Client: A phenylalanine sits among acidic neighbours on a strand of my target, a YolD-like protein from Bacillaceae. How does my nanobody meet it?

Target: MEKLQRGNKLWEMKFVLPEHTAALKQWREAQDKISKPTLDEQELMEIGHVVMDSLKHELEVNVIYWEDGDFCEVVGVVERVDRYEKYIKLRTEDDILTIKVDCLMSVERV

Starting nanobody: QVQLVESGGGLVQAGGSLRLSCVVSGSISGTYVLGWYRQAPGKQRELVAAIIGLGTRAYVDSVKGRFTISKDNAKKTVYLQMNSLKPEDTADYFCNLLILGENRERVWGQGTQVTVSS

Modelled complex:
């Protein structure tokens, strides 16, 4: 039950219905979202080197990046680096993914 | 099954230091993020520090320069060295493993309490 009978004022209900299960999952996922963490200068330099190697030599890389409060992983080849808009374009198996440079957390040769 | 066991929490004076340990048991396949979160009473759990992939270290701004995350692959242990502790660092500290890829999974330890007195 998601609403009070008398005025739609709600306090947390205890039964588990399908609708309540989805809302509880979304609420828990929101509780675990994080701000983008900060990397040290050494880590940023290493990421830059591997990105440029991928671009120059068409080397496949495994990329971990921050998006929408969590970490994501993708594999591809860096196709473009835009220093003014500060993003990379990564050619993956299916498409081209755009990742902001300040969201890159790890870039490693496959 | 992967399990995480934290230790090293306790009561410490402001300005003091503690070292938290998290022993990882079981086998991990694939790419992962291994790190520390904390939760103070009445607040949301927040990331403190993480080792991402093969070794990228990341920190929340409020602990940068005071806390250091590290790992010992031979002992399958991740550490959080906490220096210059402040009362606002008081929280329950949790080790966390995020397995990335097709079988994305998040595993939590039971936590270890850190209390910083003024």
């Amino acid at each position: 039950m998601e609403k009070l009978q008398r005025g739609n004022k709600l306090w947390e209900m205890k039964f588990v219905l399908p609708e309540h299960t989805a809302a509880l999952k979304q609420w828990r996922e929101a509780q675990d979202k994080i701000s983008k963490p900060t990397l040290d200068e050494q880590e940023l330099m290493e990421i830059g080197h591997v990105v440029m190697d991928s671009l120059k030599h068409e080397l496949e890389v495994n990329v971990i990046y921050w998006e929408d409060g969590d970490f994501c992983e993708v594999v591809g080849v860096v196709e473009r680096v835009d220093r003014y808009e500060k993003y990379i374009k990564l050619r993956t198996e299916d498409d081209i993914l755009t990742i902001k440079v300040d969201c890159l957390m790890s870039v490693e040769r496959v | 099954q992967v399990q995480l066991v934290e230790s090293g929490g306790g009561l410490v004076q402001a300005g003091g230091s503690l070292r938290l340990s998290c022993v990882v048991s079981g086998s991990i396949s694939g790419t992962y993020v291994l790190g520390w979160y904390r939760q103070a009473p009445g607040k949301q759990r927040e990331l403190v520090a993480a080792i991402i992939g093969l070794g990228t270290r990341a920190y929340v701004d409020s602990v940068k320069g005071r806390f250091t995350i590290s790992k010992d692959n031979a002992k399958k242990t991740v550490y959080l060295q906490m220096n210059s502790l402040k009362p606002e660092d008081t929280a329950d500290y949790f080790c966390n493993l995020l397995i990335l890829g097709e079988n994305r999974e998040r595993v939590w330890g039971q936590g270890t309490q850190v209390t910083v007195s003024s």

Consultant: Every structure here is computed, and every binding outcome is inferred from those models, not measured. Numbering runs sequentially along each chain, without an antibody scheme. That target residue is Phe71, and the binder surrounds it with Val33 in CDR1, Ile52 in CDR2, and Leu98 and Leu100 in CDR3.

Client: Say we put p.Leu100Phe into the binder. Gain, loss, or no real change?

Consultant: No real change is predicted. The ring keeps leucine's contacts with target Ile64, Phe71 and Glu73 and adds Cys72, but binder Gly101 loses its backbone hydrogen bond to Glu73. These may cancel, and the starting design stays.

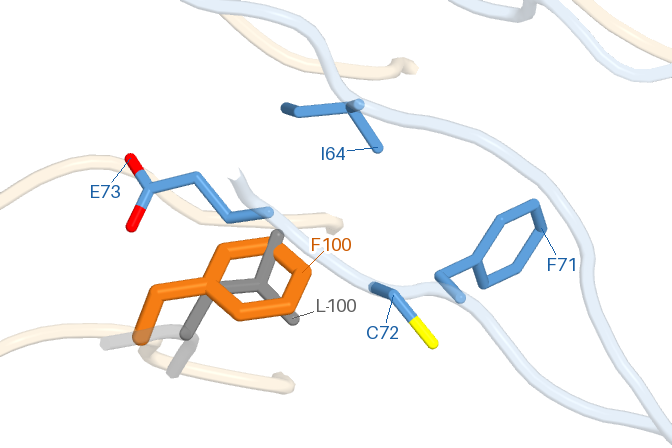
The p.Leu100Phe edit beside target Ile64, Phe71, Cys72 and Glu73, with the old side chain gray, the new one orange and the target's residues blue. These views use one predicted model apiece and draw its polar contacts as dashes; the text follows the consensus of the predictions, so the two can differ.

Client: Does the variant with p.Thr56Val and p.Arg104Ser lose affinity?

Consultant: No, predicted affinity is preserved. In CDR2, valine still rests against target Leu39 and Glu43, but lacks the hydroxyl that bonds to the Met105 backbone. In CDR3, serine gives up arginine's salt bridge to target Asp70 and hydrogen bond to the Phe71 backbone. These links seem dispensable, though neither edit is kept.

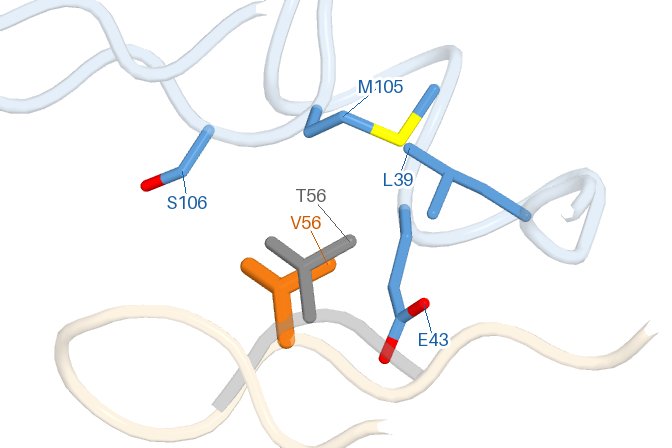
The p.Thr56Val edit with target Leu39, Glu43, Met105 and Ser106.

Client: Can you tell me whether p.Tyr59Thr with p.Leu100Asp improves or worsens binding?

Consultant: It greatly worsens predicted binding. No reliable placement of the binder emerges, so there are no new contacts to read. Plausibly, aspartate is a poor substitute for a leucine lying against the target's hydrophobic Ile64 and Phe71 and acidic Glu73.

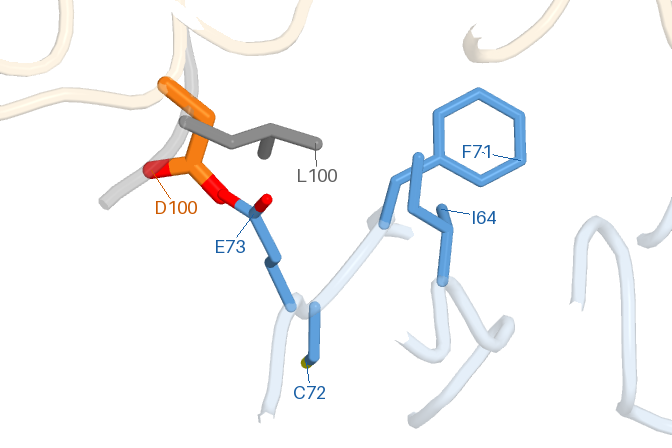
The p.Leu100Asp edit with target Ile64, Phe71, Cys72 and Glu73.

Client: Would p.Tyr59Trp with p.Leu98Pro be preferred over the best design so far?

Consultant: No, it is predicted to bind far worse, and its position on the target is uncertain. Originally, binder Tyr59 pairs backbones with target Thr38, and Leu98 touches target Phe71. Proline may distort CDR3, but the bulky tryptophan could also contribute.

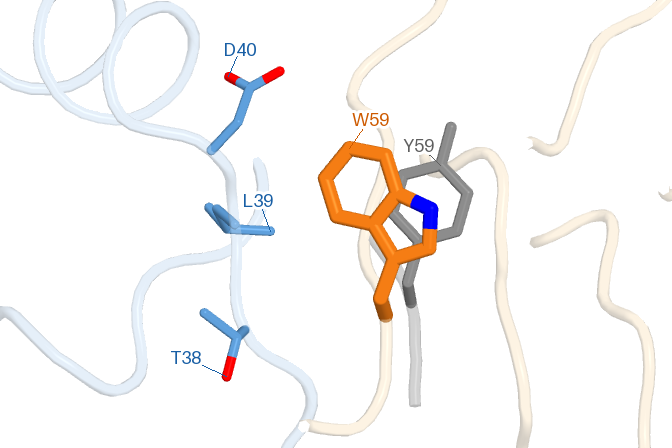
The p.Tyr59Trp edit with target Thr38, Leu39 and Asp40.

Client: Suppose we introduce p.Gly53Asp and p.Leu100His. Gain, loss, or little change?

Consultant: A large predicted loss. Binder Gly53 grazes target Ile64 and Glu108, whereas aspartate finds no lasting partner and may be repelled by that glutamate. Histidine keeps target Phe71 but loses leucine's contact with Ile64. Either edit could be responsible.

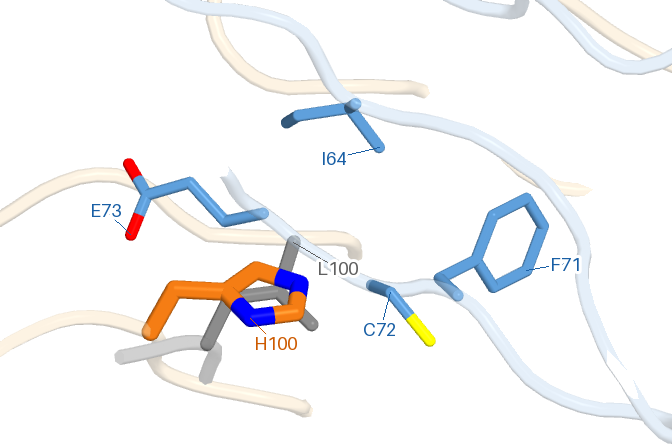
The p.Leu100His edit with target Ile64, Phe71, Cys72 and Glu73.

Client: Do p.Thr31His and p.Ile52Gln together cost affinity?

Consultant: Yes, modelled affinity falls sharply, and the binder shifts. In CDR1, histidine retains threonine's hydrogen bonds to target Asn62 and Glu73 but leaves Ile64. The polar glutamine loses isoleucine's contact with target Phe71. Thinner hydrophobic coverage is a likely cause.

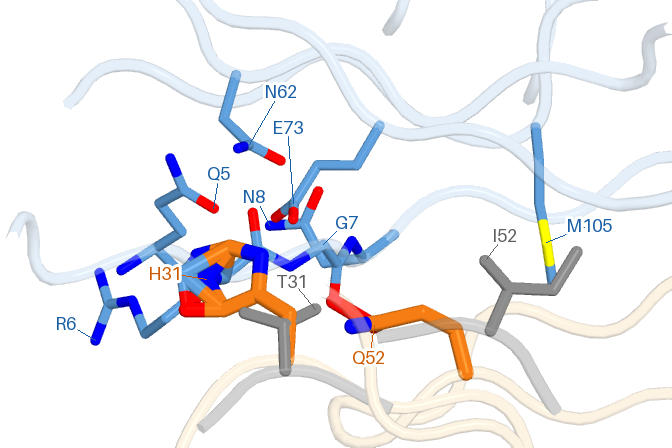
The p.Thr31His and p.Ile52Gln edits, with the old binder laid onto the new pose, near target residues including Asn62, Glu73 and Met105.

Client: Does p.Leu54Gln with p.Arg57Lys help or hurt?

Consultant: Neither; the prediction looks neutral. Glutamine, like leucine, lies against target Glu108 and bonds to it through the backbone. Lysine keeps the backbone bond to target Glu43 but loses arginine's salt bridge. Reliance on backbone bonds may explain this tolerance in CDR2.

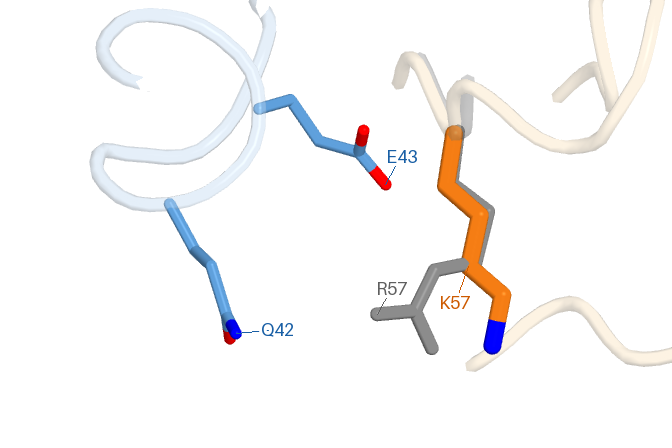
The p.Arg57Lys edit with target Gln42 and Glu43.

Client: Would you choose p.Gly53Leu with p.Gly55Leu over the best design so far?

Consultant: No, it is expected to bind worse. Leu53 reaches target Ile64, while Leu55 only brushes target Glu43. Nearby, binder Leu54 loses its packing against target Glu108, and binder Thr56 lets go of target Met105. Replacing the flexible glycines with bulky residues may reshape the CDR2 turn.

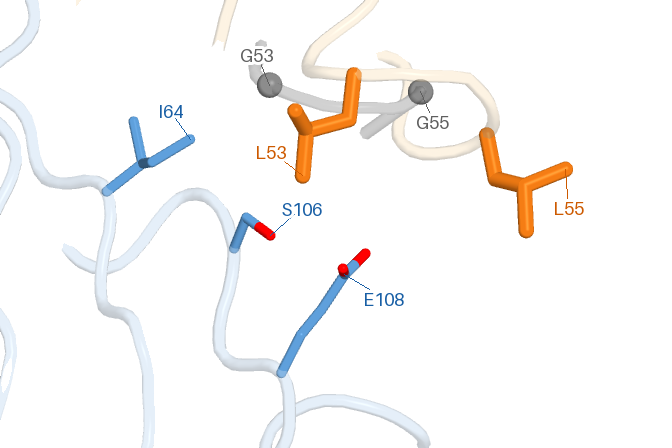
The p.Gly53Leu and p.Gly55Leu edits with target Ile64, Ser106 and Glu108.

Client: Say we make p.Leu54Arg. Gain, loss, or no real change?

Consultant: No real change in computed binding. Arginine keeps leucine's packing and backbone bond with target Glu108, but forms no salt bridge despite the opposite charges. Binder Arg57 also loses its bridge to target Glu43.

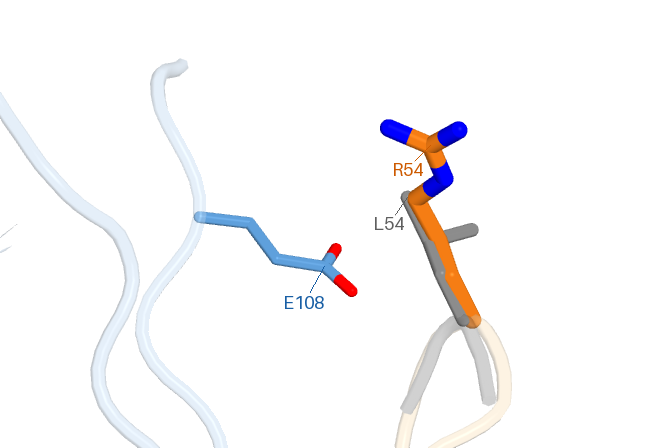
The p.Leu54Arg edit with target Glu108.

Client: Does the p.Tyr59Thr variant lose affinity?

Consultant: No, affinity is expected to hold. The backbone pairing with target Thr38 needs no aromatic ring and survives, although some neighbouring contacts lapse. This points to p.Leu100Asp as the main problem when those two edits are combined.

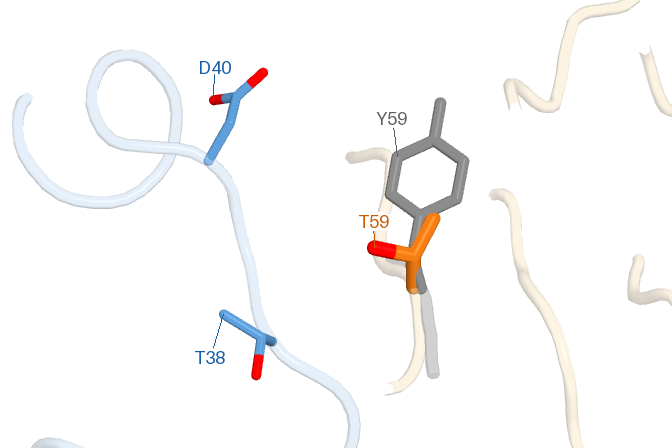
The p.Tyr59Thr edit with target Thr38 and Asp40.

Client: Does p.Leu54Arg with p.Arg57Lys improve or worsen binding?

Consultant: Neither, as modelled. Arg54 still touches target Glu108 but loses the backbone bond, and Lys57 holds target Glu43 without the salt bridge. Extra positive charge near these glutamates brings no evident benefit.

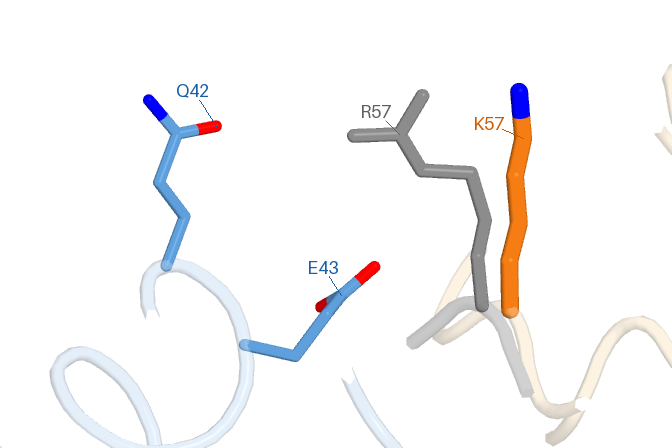
The p.Arg57Lys edit beside target Gln42 and Glu43.

Client: Would p.Leu98Ile be preferred over the best design so far?

Consultant: No, the leucine version is predicted to bind better. Both isomers touch target Phe71, and binder Arg106 even gains a salt bridge to target Asp32, so the contacts don't explain the loss. Branching next to the backbone may fit poorly here.

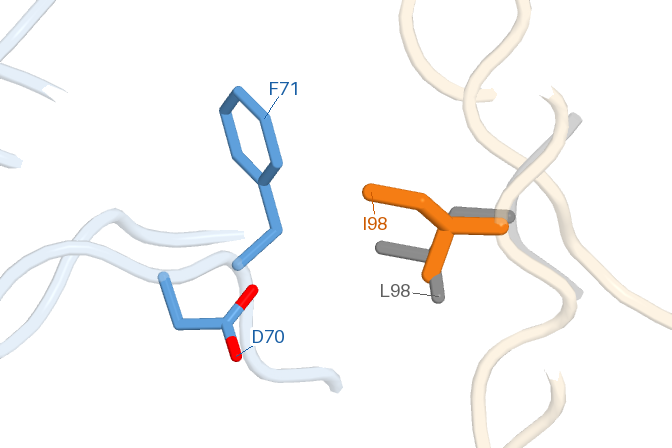
The p.Leu98Ile edit with target Asp70 and Phe71.

Client: Take p.Thr31Gly with p.Arg57Tyr. Gain, loss, or neither?

Consultant: A predicted loss. Glycine removes threonine's hydrogen bonds to target Asn62 and Glu73 and its packing against Ile64. Tyrosine cannot form the salt bridge to target Glu43. Other variants shed that bridge harmlessly, so I suspect the glycine, though it isn't isolated.

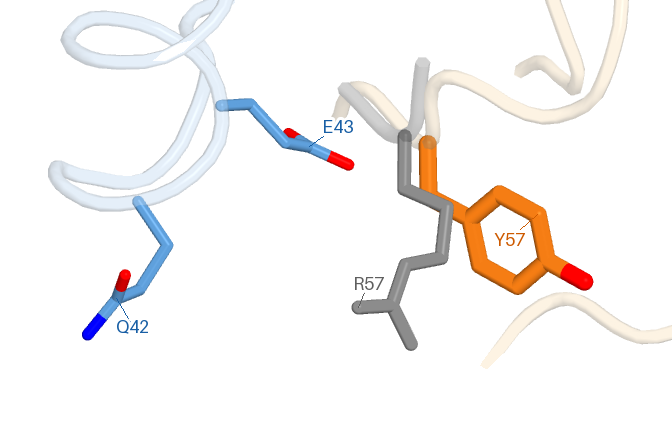
The p.Arg57Tyr edit with target Gln42 and Glu43.

Client: Does the p.Gly55Ser variant lose affinity?

Consultant: No, it gains predicted affinity and replaces the starting sequence as the best design so far. Serine, like glycine, only skims target Glu43 and Glu108, while binder Lys64 in the framework newly touches target Asp40. That explains little; perhaps a small side chain steadies the turn without crowding it.

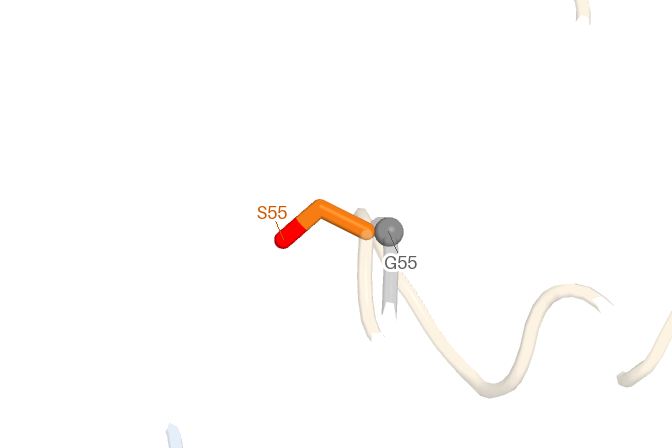
The p.Gly55Ser edit, with no target residue close enough to draw.

Client: On that background, does p.Gly53Ile with p.Tyr59Phe improve or worsen binding?

Consultant: It worsens modelled binding severely. Isoleucine reaches target Ile64, but the binder shifts, and its Leu54 and Thr56 lose their hydrogen bonds to target Glu108 and Met105. Phenylalanine preserves the backbone pairing with target Thr38, so crowding at binder position 53 seems the likelier cause.

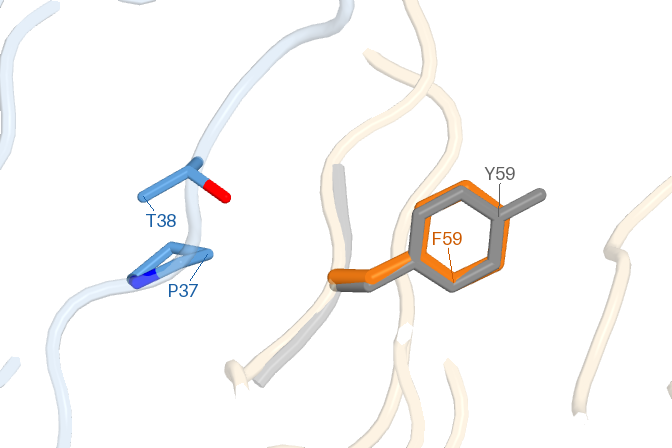
The p.Tyr59Phe edit with target Pro37 and Thr38, the old binder laid onto the new pose.

Client: Would p.Leu98Ile with p.Gly101Ser be preferable to the best design so far?

Consultant: No, its predicted binding is weaker. Isoleucine now scarcely reaches target Phe71, and serine loses glycine's backbone bond to target Glu73. Since p.Leu98Ile is unfavorable alone, the serine's share is unclear.

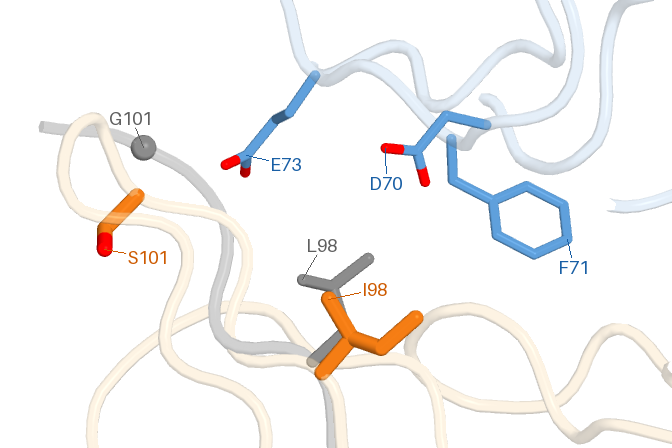
The p.Leu98Ile and p.Gly101Ser edits with target Asp70, Phe71 and Glu73.

Client: Say we add p.Ala58Pro and p.Tyr59Phe. Gain, loss, or no real change?

Consultant: No real change is expected, so neither is kept. Proline extends alanine's contact with target Pro37 to Leu39, and phenylalanine settles against target Thr38. Binder Lys64 loses its hold on that same loop, perhaps offsetting the added packing.

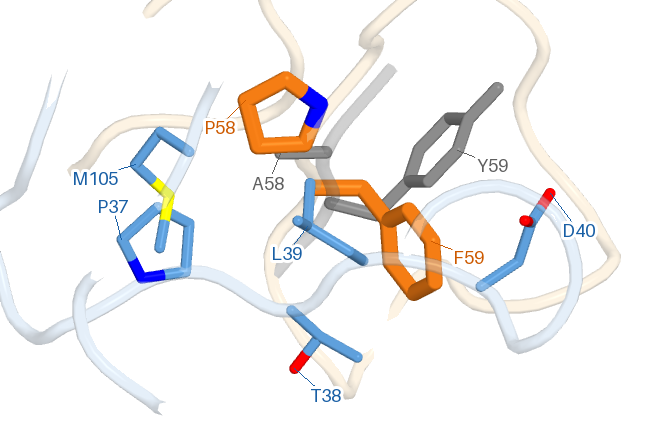
The p.Ala58Pro and p.Tyr59Phe edits with target Pro37, Thr38, Leu39, Asp40 and Met105.

Client: Does the variant with p.Leu54Gln and p.Leu100Phe lose affinity?

Consultant: No, computed affinity rises, and both edits join Ser55 in the best design so far. Glutamine keeps the contacts with target Glu108, while phenylalanine again adds target Cys72 as binder Gly101 loses its hydrogen bond. Both edits appear in earlier neutral variants with the same contacts, so the gain may depend on their pairing or on Ser55.

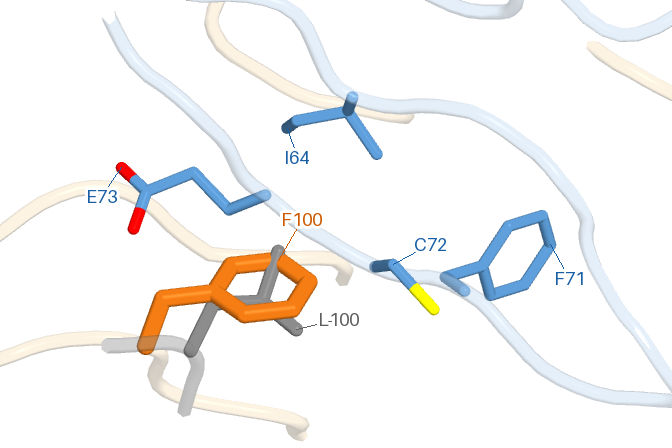
The p.Leu100Phe edit with target Ile64, Phe71, Cys72 and Glu73.

Client: Can you tell me whether p.Tyr59Arg with p.Leu98Asp improves or worsens binding?

Consultant: It improves predicted binding, and both edits are kept. Arginine retains the backbone pairing with target Thr38, adds packing and further hydrogen bonding there, and forms a salt bridge with target Asp40. Aspartate gives up leucine's contact with target Phe71 and sits near the like-charged Asp70. The arginine may outweigh a cost from the aspartate, but no variant separates them.

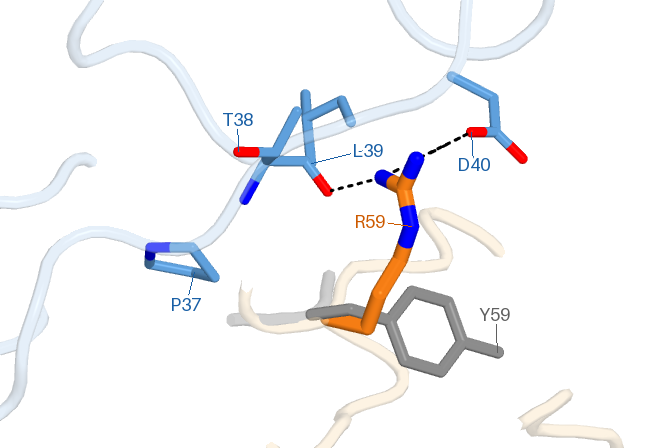
The p.Tyr59Arg edit with target Pro37, Thr38, Leu39 and Asp40.

Client: Which design comes out best overall?

Consultant: That last variant, carrying p.Leu54Gln, p.Gly55Ser, p.Tyr59Arg, p.Leu98Asp and p.Leu100Phe. It is predicted to bind far better than the start, with a confidently modelled interface.

Final nanobody: QVQLVESGGGLVQAGGSLRLSCVVSGSISGTYVLGWYRQAPGKQRELVAAIIGQSTRARVDSVKGRFTISKDNAKKTVYLQMNSLKPEDTADYFCNLDIFGENRERVWGQGTQVTVSS

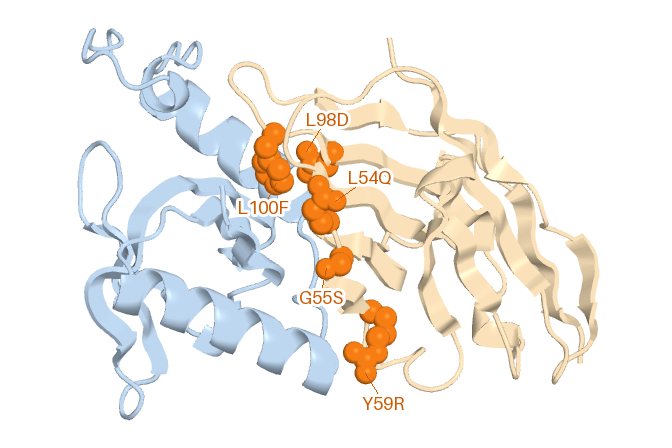
The final complex, with the target pale blue, the binder pale orange and the side chains that differ from the start as orange spheres.

Client: So what does this target want from a binder?

Consultant: The predictions favor hydrophobic cover over target Ile64 and Phe71, supplied by binder Thr31, Val33, Ile52 and a leucine or phenylalanine at 100. Around that patch, binder arginines meet the target's acids: Arg59 with Asp40, Arg57 with Glu43, and Arg104 and Arg106 with Asp70. The bridges from Arg57 and Arg104 seem expendable, and arginine at 54 adds nothing evident, so positive charge alone is not enough.

In CDR2, the models favor glycine at 53 and serine at 55, and they accept several side chains at 54 and 59, where the backbone makes hydrogen bonds. They disfavor isoleucine at 98, although aspartate is accommodated there alongside Arg59. On the weaker evidence of paired edits, they also argue against aspartate or histidine at 100, glutamine at 52, glycine at 31, proline at 98, and added bulk at 53.